The target is 4a-hydroxytetrahydrobiopterin dehydratase from Pseudoteredinibacter isoporae.

Target sequence: MSDRQMPAHDAFLFPAETLPLPVLKPYQSDEQAIAPDLVESQLLERGLSATGWQLLATAGEPLEIVRSYAFDRYLAGVSFVHCVAAAAEAVDHHPEIKLAYRRVELRWSTHFVKGIHRNDLDMAKYSDELFNALSHRSTS

Starting minibinder sequence: MTYTHDVELRLTGNDDKVEIEEVRFESRDKVAFEEIVAQVANALESNGDYKSAIIRLDVEEVR

The two are predicted to dock like this:
Amino acid sequence: MSDRQMPAHDAFLFPAETLPLPVLKPYQSDEQAIAPDLVESQLLERGLSATGWQLLATAGEPLEIVRSYAFDRYLAGVSFVHCVAAAAEAVDHHPEIKLAYRRVELRWSTHFVKGIHRNDLDMAKYSDELFNALSHRSTS
Amino acid sequence: MTYTHDVELRLTGNDDKVEIEEVRFESRDKVAFEEIVAQVANALESNGDYKSAIIRLDVEEVR
């Protein structure tokens, strides 16, 4: 009956089979960061403001977008960050990850443009999709 | 050796003190980001001294 096999194996395949990775935009040599006041409208248009993404300005650092995710258990947060990290590796675009007890914070920015790029918005959206998919999987 | 990895960890203890650890290493193959994250998550779970970790990874190809 239940395959002693690999529930973790099925979870790892979940993003690749049911939640295709975004195709990130390659950088042109004159690529520019999105102007900060346009980032807010982009977050709103993409539904990212509604899920809690915000601009983060830290002195001496490029502008970032940031969201915190809450979990019922530490290991649920670990599963989420593992999937985010695997997706980041696959598209070669890495966030800053804060892993805490029952809370994860993700920060996306693009070093090449020293600020926020469309790729960051795409990965933020994908991060939300991963979160939602993993939440529904845990309830079934 | 074809890749240089720079992993920065900012560890927050239960007393709210922050420790910064930086690990730089070279390897022929790229070390996957999810593997690094998994190791940090395991260490955080098994070590009761810390309540959170911030993870940053920079990887450069050296040829």
């Amino acid at each position: 009956m239940s395959d002693r096999q690999m529930p973790a194996h099925d979870a790892f395949l979940f993003p690749a089979e049911t939640l295709p990775l975004p195709v990130l935009k390659p950088y042109q040599s004159d690529e520019q960061a999105i102007a900060p006041d346009l980032v807010e409208s982009q977050l709103l248009e993409r539904g990212l403001s509604a899920t809690g993404w915000q601009l983060l300005a830290t002195a001496g650092e490029p502008l970032e977008i940031v969201r915190s995710y809450a979990f019922d258990r530490y290991l649920a947060g670990v599963s989420f960050v593992h999937c985010v990290a695997a997706a980041a590796e696959a598209v070669d675009h890495h966030p800053e990850i804060k892993l805490a007890y029952r809370r994860v914070e993700l920060r996306w920015s693009t070093h090449f443009v020293k600020g926020i790029h469309r790729n960051d918005l795409d990965m933020a959206k994908y991060s939300d999709e991963l979160f939602n998919a993993l939440s529904h999987r845990s309830t079934s | 050796m074809t890749y240089t990895h720079d992993v920065e960890l900012r560890l927050t203890g239960n007393d709210d003190k922050v420790e910064i650890e930086e690990v730089r290493f070279e390897s022929r193959d790229k070390v996957a980001f999810e593997e690094i994250v998994a190791q940090v998550a395991n260490a955080l779970e098994s070590n009761g001294d810390y309540k959170s970790a911030i993870i940053r990874l920079d990887v450069e190809e050296v040829r």

All structures and all shifts in binding described here are computed, and none has been checked by experiment.

What does R56K, on the binder's third strand, do to the starting design? Predicted binding stays about level. The arginine lies against target E96 and forms a salt bridge with it, whereas the lysine only grazes that residue, and binder L44 also loses contact with target Y74. This salt bridge appears to add little. The starting design remains the incumbent, the best design so far, on which the next step builds.

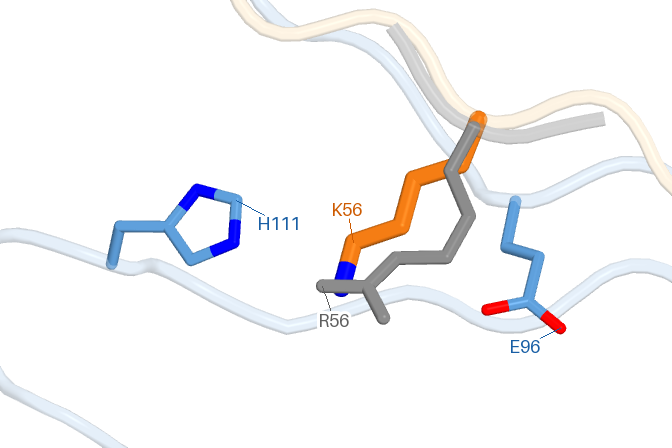
R56K is shown near target E96 and H111, with the old side chain gray, the new one orange and target residues blue. Dashes in these pictures mark polar contacts in a single prediction; only those that persist from model to model count as bonds in the text.

How does F33E, in the binder's first helix, fare? It is a far poorer predicted binder. The phenylalanine rests against target A85, A88, E89, H94, P95 and I97, with a backbone hydrogen bond to E89. With glutamate, the binder cannot be placed reliably. A carboxylate probably suits neither the largely nonpolar patch nor its acidic neighbor, and F33 stays.

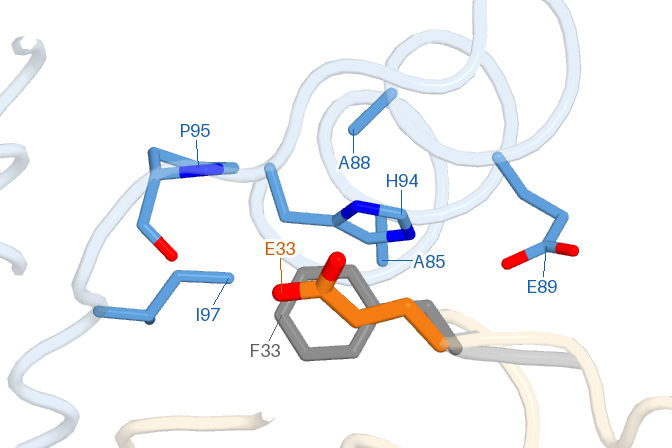
The F33E variant is laid onto the earlier design's pose, with target A85, A88, E89, H94, P95 and I97.

What happens with L44E, farther along the same helix? Computed binding goes down sharply. The leucine sits against target Y74 and L99, and the glutamate variant finds no convincing binding position. An aromatic ring and an aliphatic side chain offer little to repay a charged group for shedding its water, which may explain the loss. The incumbent stands.

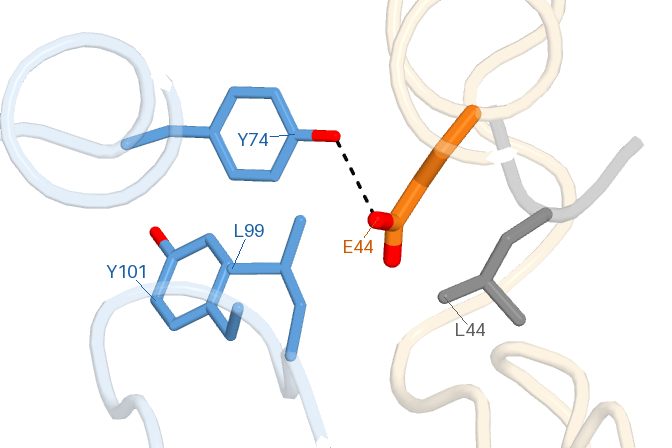
L44E is shown with target Y74, L99 and Y101.

What is the effect of K51V, on the third strand? The variant comes out behind in the prediction and is set aside. Both lysine and valine merely brush target L99, A100 and Y101. Binder L44 loses its contact with target Y74, but that also happens with R56K at no evident cost, so the contacts do not explain the decline.

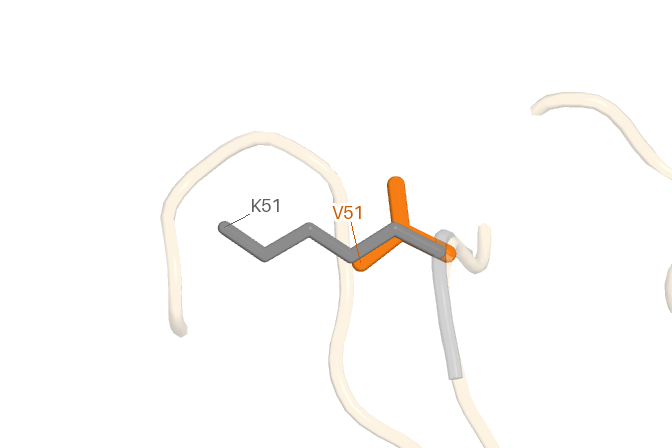
K51V is shown in close-up, with no target residue near enough to be drawn.

How does the design respond to A53F, on the same strand? It is predicted to bind much worse. Binder A53 and target L99 share a hydrogen bond between their backbones, as paired strands do, and with phenylalanine the model gives no dependable complex. Such pairing fixes where a side chain points, so a large ring may have nowhere to go without pushing the strands apart. Alanine is retained.

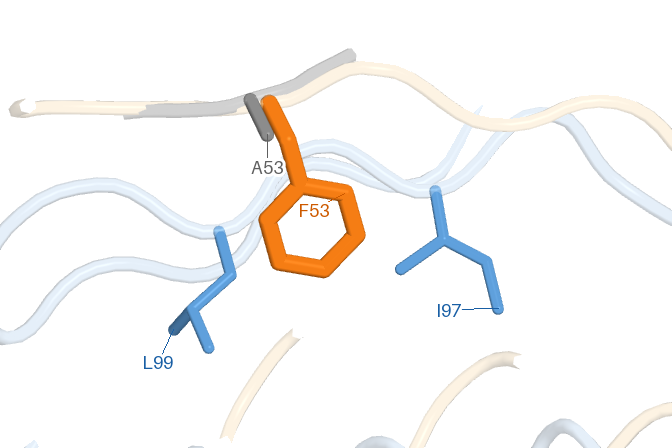
A53F appears beside target I97 and L99.

Back in the helix, what does F33N do? This step comes out far behind in the prediction. The binder adopts a different pose, in which the asparagine touches target D37 and makes a backbone hydrogen bond to it, away from the patch that holds the phenylalanine. A small polar amide presumably cannot anchor the helix at the original site. New contacts alone are no sign of progress, and the substitution is dropped.

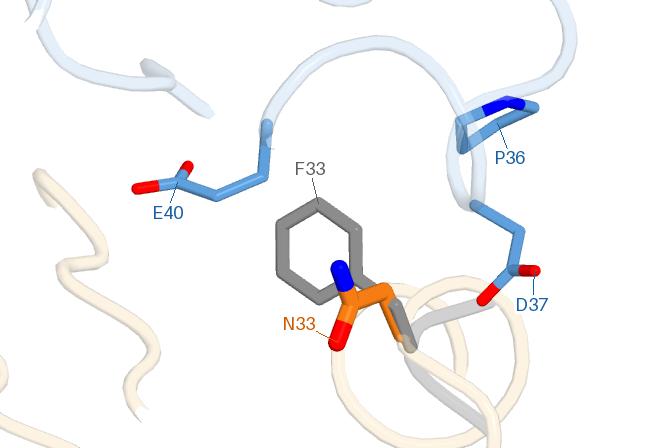
For F33N, the old binder is laid onto the new pose, with target P36, D37 and E40.

What comes of A41F, also in the helix? The variant is far inferior by the score. The alanine lies against target V78 and has a backbone hydrogen bond to target Y74, while the phenylalanine version has no well-defined placement. Although the surroundings are hydrophobic, the helix probably runs too close to the target here to admit a ring. The incumbent keeps A41.

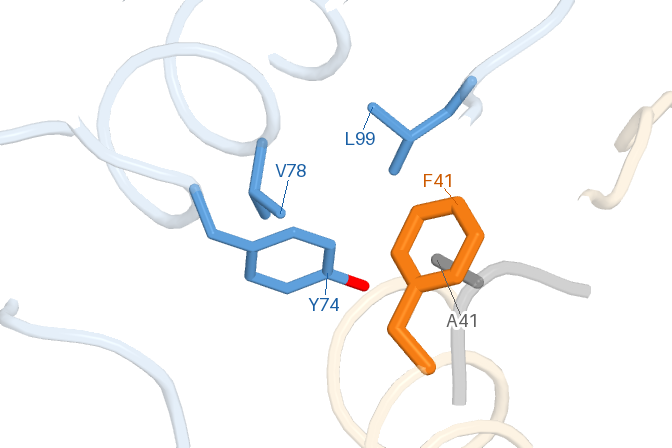
A41F is drawn with target Y74, V78 and L99.

How does S52A, on the third strand, compare with the incumbent? Computed binding falls steeply, so serine stays. It contacts target A100, and once its hydroxyl is removed the model no longer settles on a complex. The hydroxyl might help hold the local shape of the strand, but the contact with A100 does not account for so large an effect.

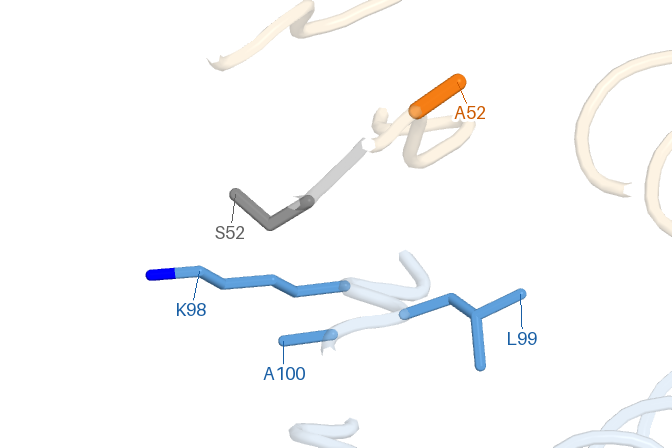
The S52A variant is superimposed on the earlier design's pose, beside target K98, L99 and A100.

What if the helix takes a positive charge, with L44K? The result is a much poorer predicted binder. The leucine's contacts with target Y74 and L99 give way to an uncertain placement of the whole binder. Since glutamate and lysine both fare badly, the likely problem is the exchange of a hydrophobic side chain for a charge of either sign. Leucine is kept.

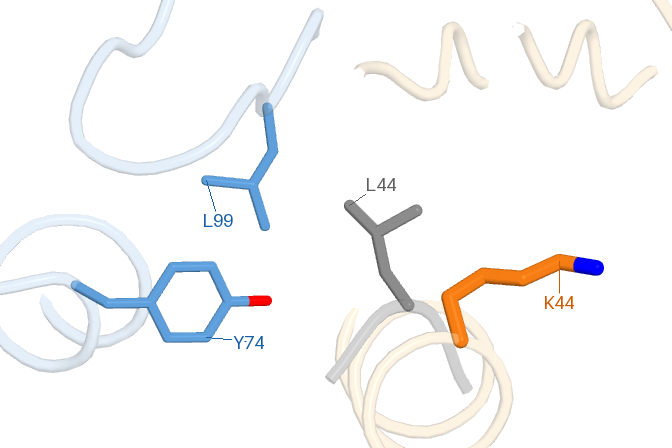
L44K is shown next to target Y74 and L99.

What does E34Q, early in the helix, change? The variant is predicted to bind better. The glutamate lies against target H82, A85 and A86, but it also puts a negative charge close to target E89. Glutamine has nearly the same shape and keeps those contacts without the charge, so relief of repulsion is the likely benefit. Binder R56 meanwhile loses its close packing against target E96. E34Q is carried forward in the new incumbent.

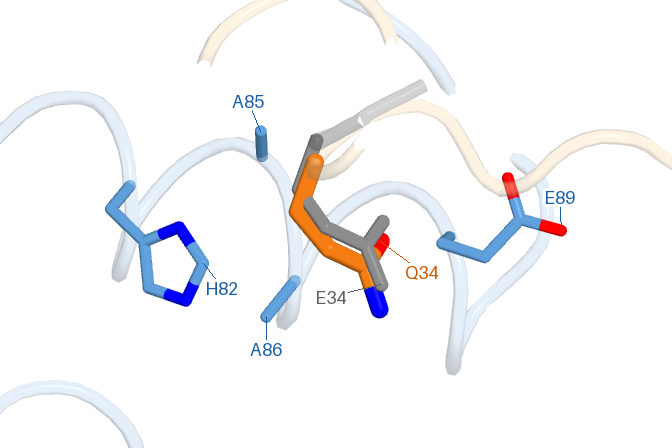
E34Q is shown among target H82, A85, A86 and E89.

With Q34 in place, how does K51F fare on the third strand? It comes out well behind in the prediction and is discarded. The lysine only skims target L99, A100 and Y101, yet the phenylalanine variant cannot be docked with any certainty. Both hydrophobic substitutions here lose ground, which suggests a preference for a polar or charged residue, though the direct contacts do not show why.

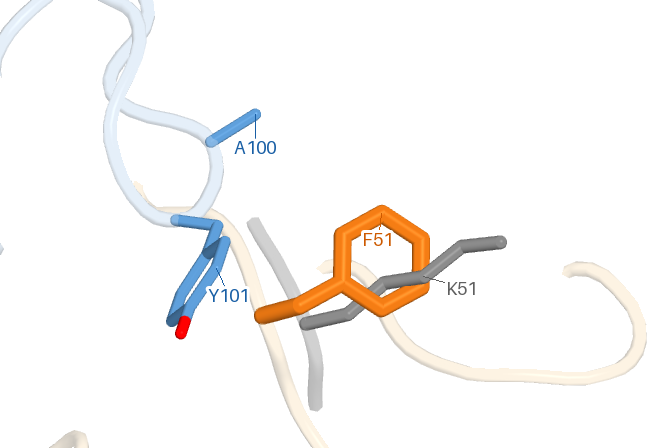
K51F appears with target A100 and Y101.

What about S52H, one position along? Computed binding goes down a long way. The histidine keeps the serine's contact with target A100 and adds target K98, while binder Q34 gains a contact with target E89. Touching more of the target therefore need not improve a design, and these contacts leave the loss unexplained. With both alanine and histidine disfavored, the position may need something at once small and polar. S52 remains.

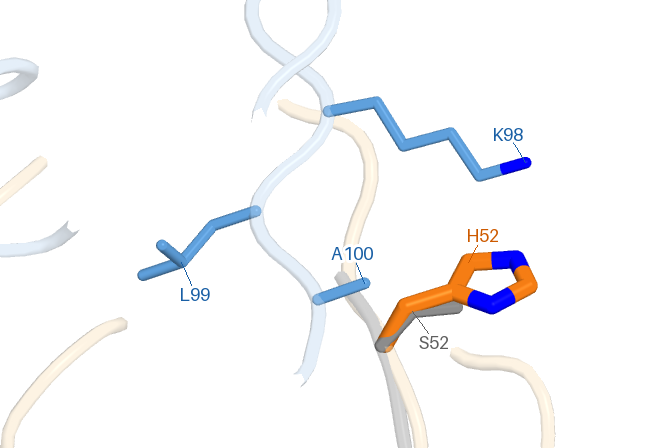
S52H is drawn alongside target K98, L99 and A100.

How does A53V, next on the strand, turn out? It is predicted to bind far worse. Where the alanine pairs its backbone with that of target L99, the valine variant yields no trustworthy arrangement. Valine generally suits strands and is much smaller than phenylalanine, so the result suggests that even a modest branch is too much for this space. The incumbent is unchanged.

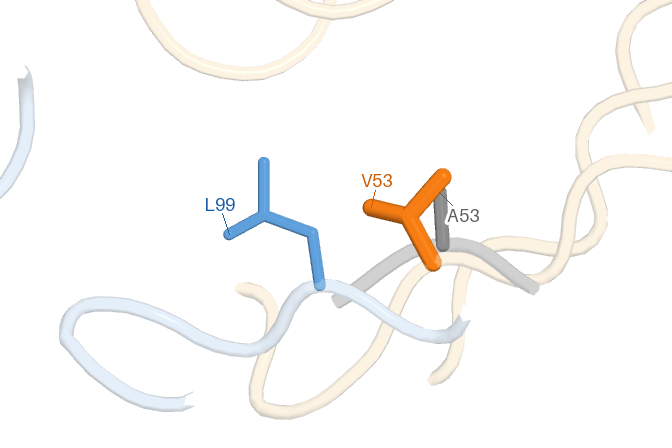
A53V is shown beside target L99.

What follows from F33L in the helix? The variant is much inferior by the score. Leucine still reaches target A85, H94 and I97 and keeps the backbone hydrogen bond to target E89, but it misses the ring's contacts with target A88 and P95. Elsewhere, binder L57 comes against target H94, and binder V37 loses target A85. Hydrophobicity alone seems insufficient, as the patch probably needs the breadth of the ring. Phenylalanine holds its place.

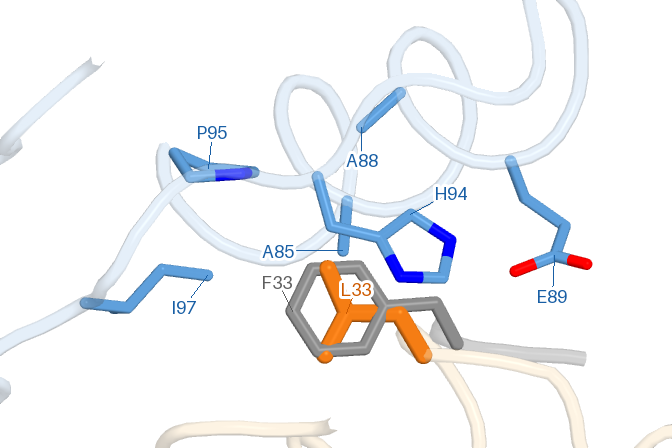
F33L is shown with target A85, A88, E89, H94, P95 and I97.

What does I55K do on the third strand? It makes a far poorer predicted binder and is not kept. The isoleucine's backbone is hydrogen bonded to that of target I97, and with lysine the binding position becomes uncertain. Lysine has the same backbone groups, so the side chain presumably matters indirectly, perhaps by supporting the fold that presents the strand.

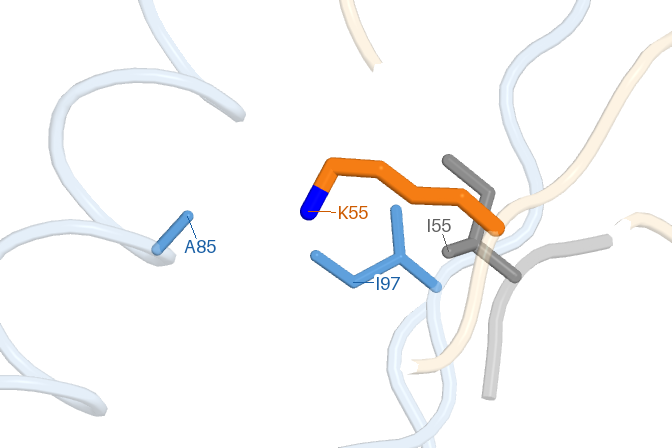
The I55K variant is overlaid on the earlier design's pose, with target A85 and I97.

What is the result of A38M, midway along the helix? Computed binding goes up. The alanine has no consistent contact with the target, whereas methionine reaches target V78 and H82. Its long, flexible, nonpolar side chain probably fills a gap that a methyl group cannot span. The contrast with binder A41 is useful: that alanine already touches the target, while this one seems to have room to grow. A38M joins E34Q in the incumbent.

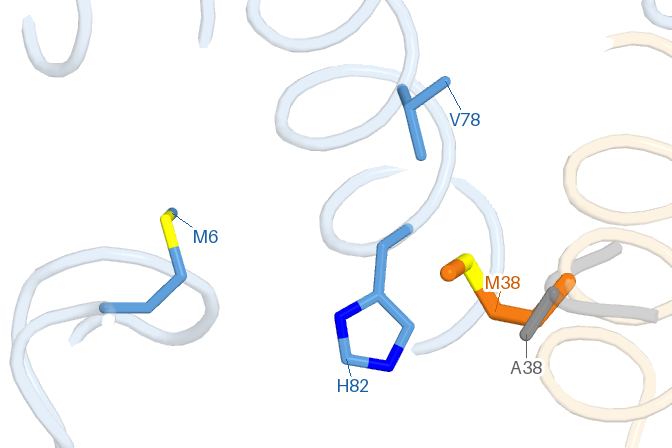
A38M is drawn with target M6, V78 and H82.

How does this incumbent respond to A53W on the third strand? The variant falls far behind in the prediction. No credible complex replaces the one in which alanine bonds to the backbone of target L99. Tryptophan thus follows valine and phenylalanine, strengthening the inference that the position has room only for a very small side chain. A53 stays.

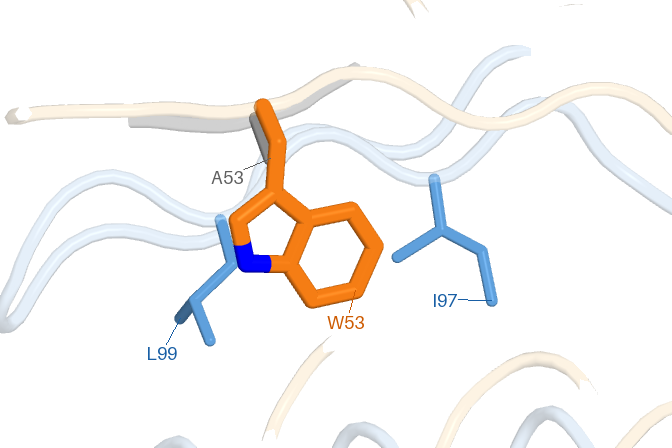
A53W appears next to target I97 and L99.

What does I55W bring to the same strand? It is predicted to bind much worse, and isoleucine is retained. The incumbent pairs its backbone here with target I97, but the tryptophan variant has no reliable bound arrangement. Since a charged chain and a bulky aromatic both fare poorly, the position probably needs a nonpolar side chain of moderate size.

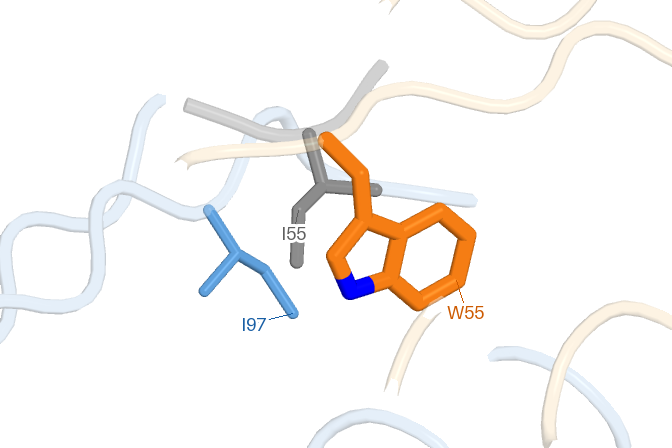
The I55W variant is laid onto the earlier design's pose, beside target I97.

The best design overall is E34Q+A38M, a far better predicted binder than the starting design, with a confidently modelled interface.

Final sequence: MTYTHDVELRLTGNDDKVEIEEVRFESRDKVAFQEIVMQVANALESNGDYKSAIIRLDVEEVR

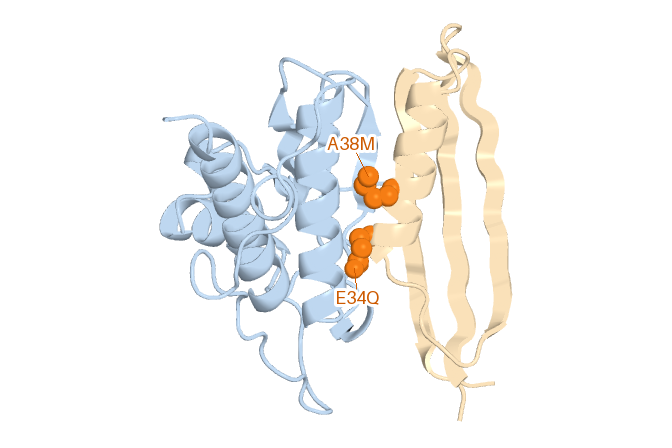
The whole final complex is shown with the target pale blue, the binder pale orange and the side chains of E34Q+A38M as orange spheres.

Against this target, the predictions favor a binder that lays a largely hydrophobic helix face on the target's helical surface and pairs a strand with target I97 and L99. On the binder's helix, they favor the phenylalanine at 33, covering target A85, A88, H94, P95 and I97, over leucine or a polar residue. They also prefer a small alanine at 41 and a leucine at 44, against target Y74 and L99, where either charge should be avoided. The predicted gains come from a neutral glutamine at 34, near target E89, and a methionine at 38 long enough to reach target V78 and H82.

On the binder's strand, the predictions favor keeping lysine at 51, serine at 52, alanine at 53 and isoleucine at 55. The substitutions to avoid are hydrophobic residues at 51, alanine or histidine at 52, added bulk at 53, and a positive charge or large ring at 55. Binder K30 forms a modelled salt bridge with target D92, and binder R56 with target E61 and E96, although position 30 is untested and lysine at 56 is predicted to serve about as well in the starting design.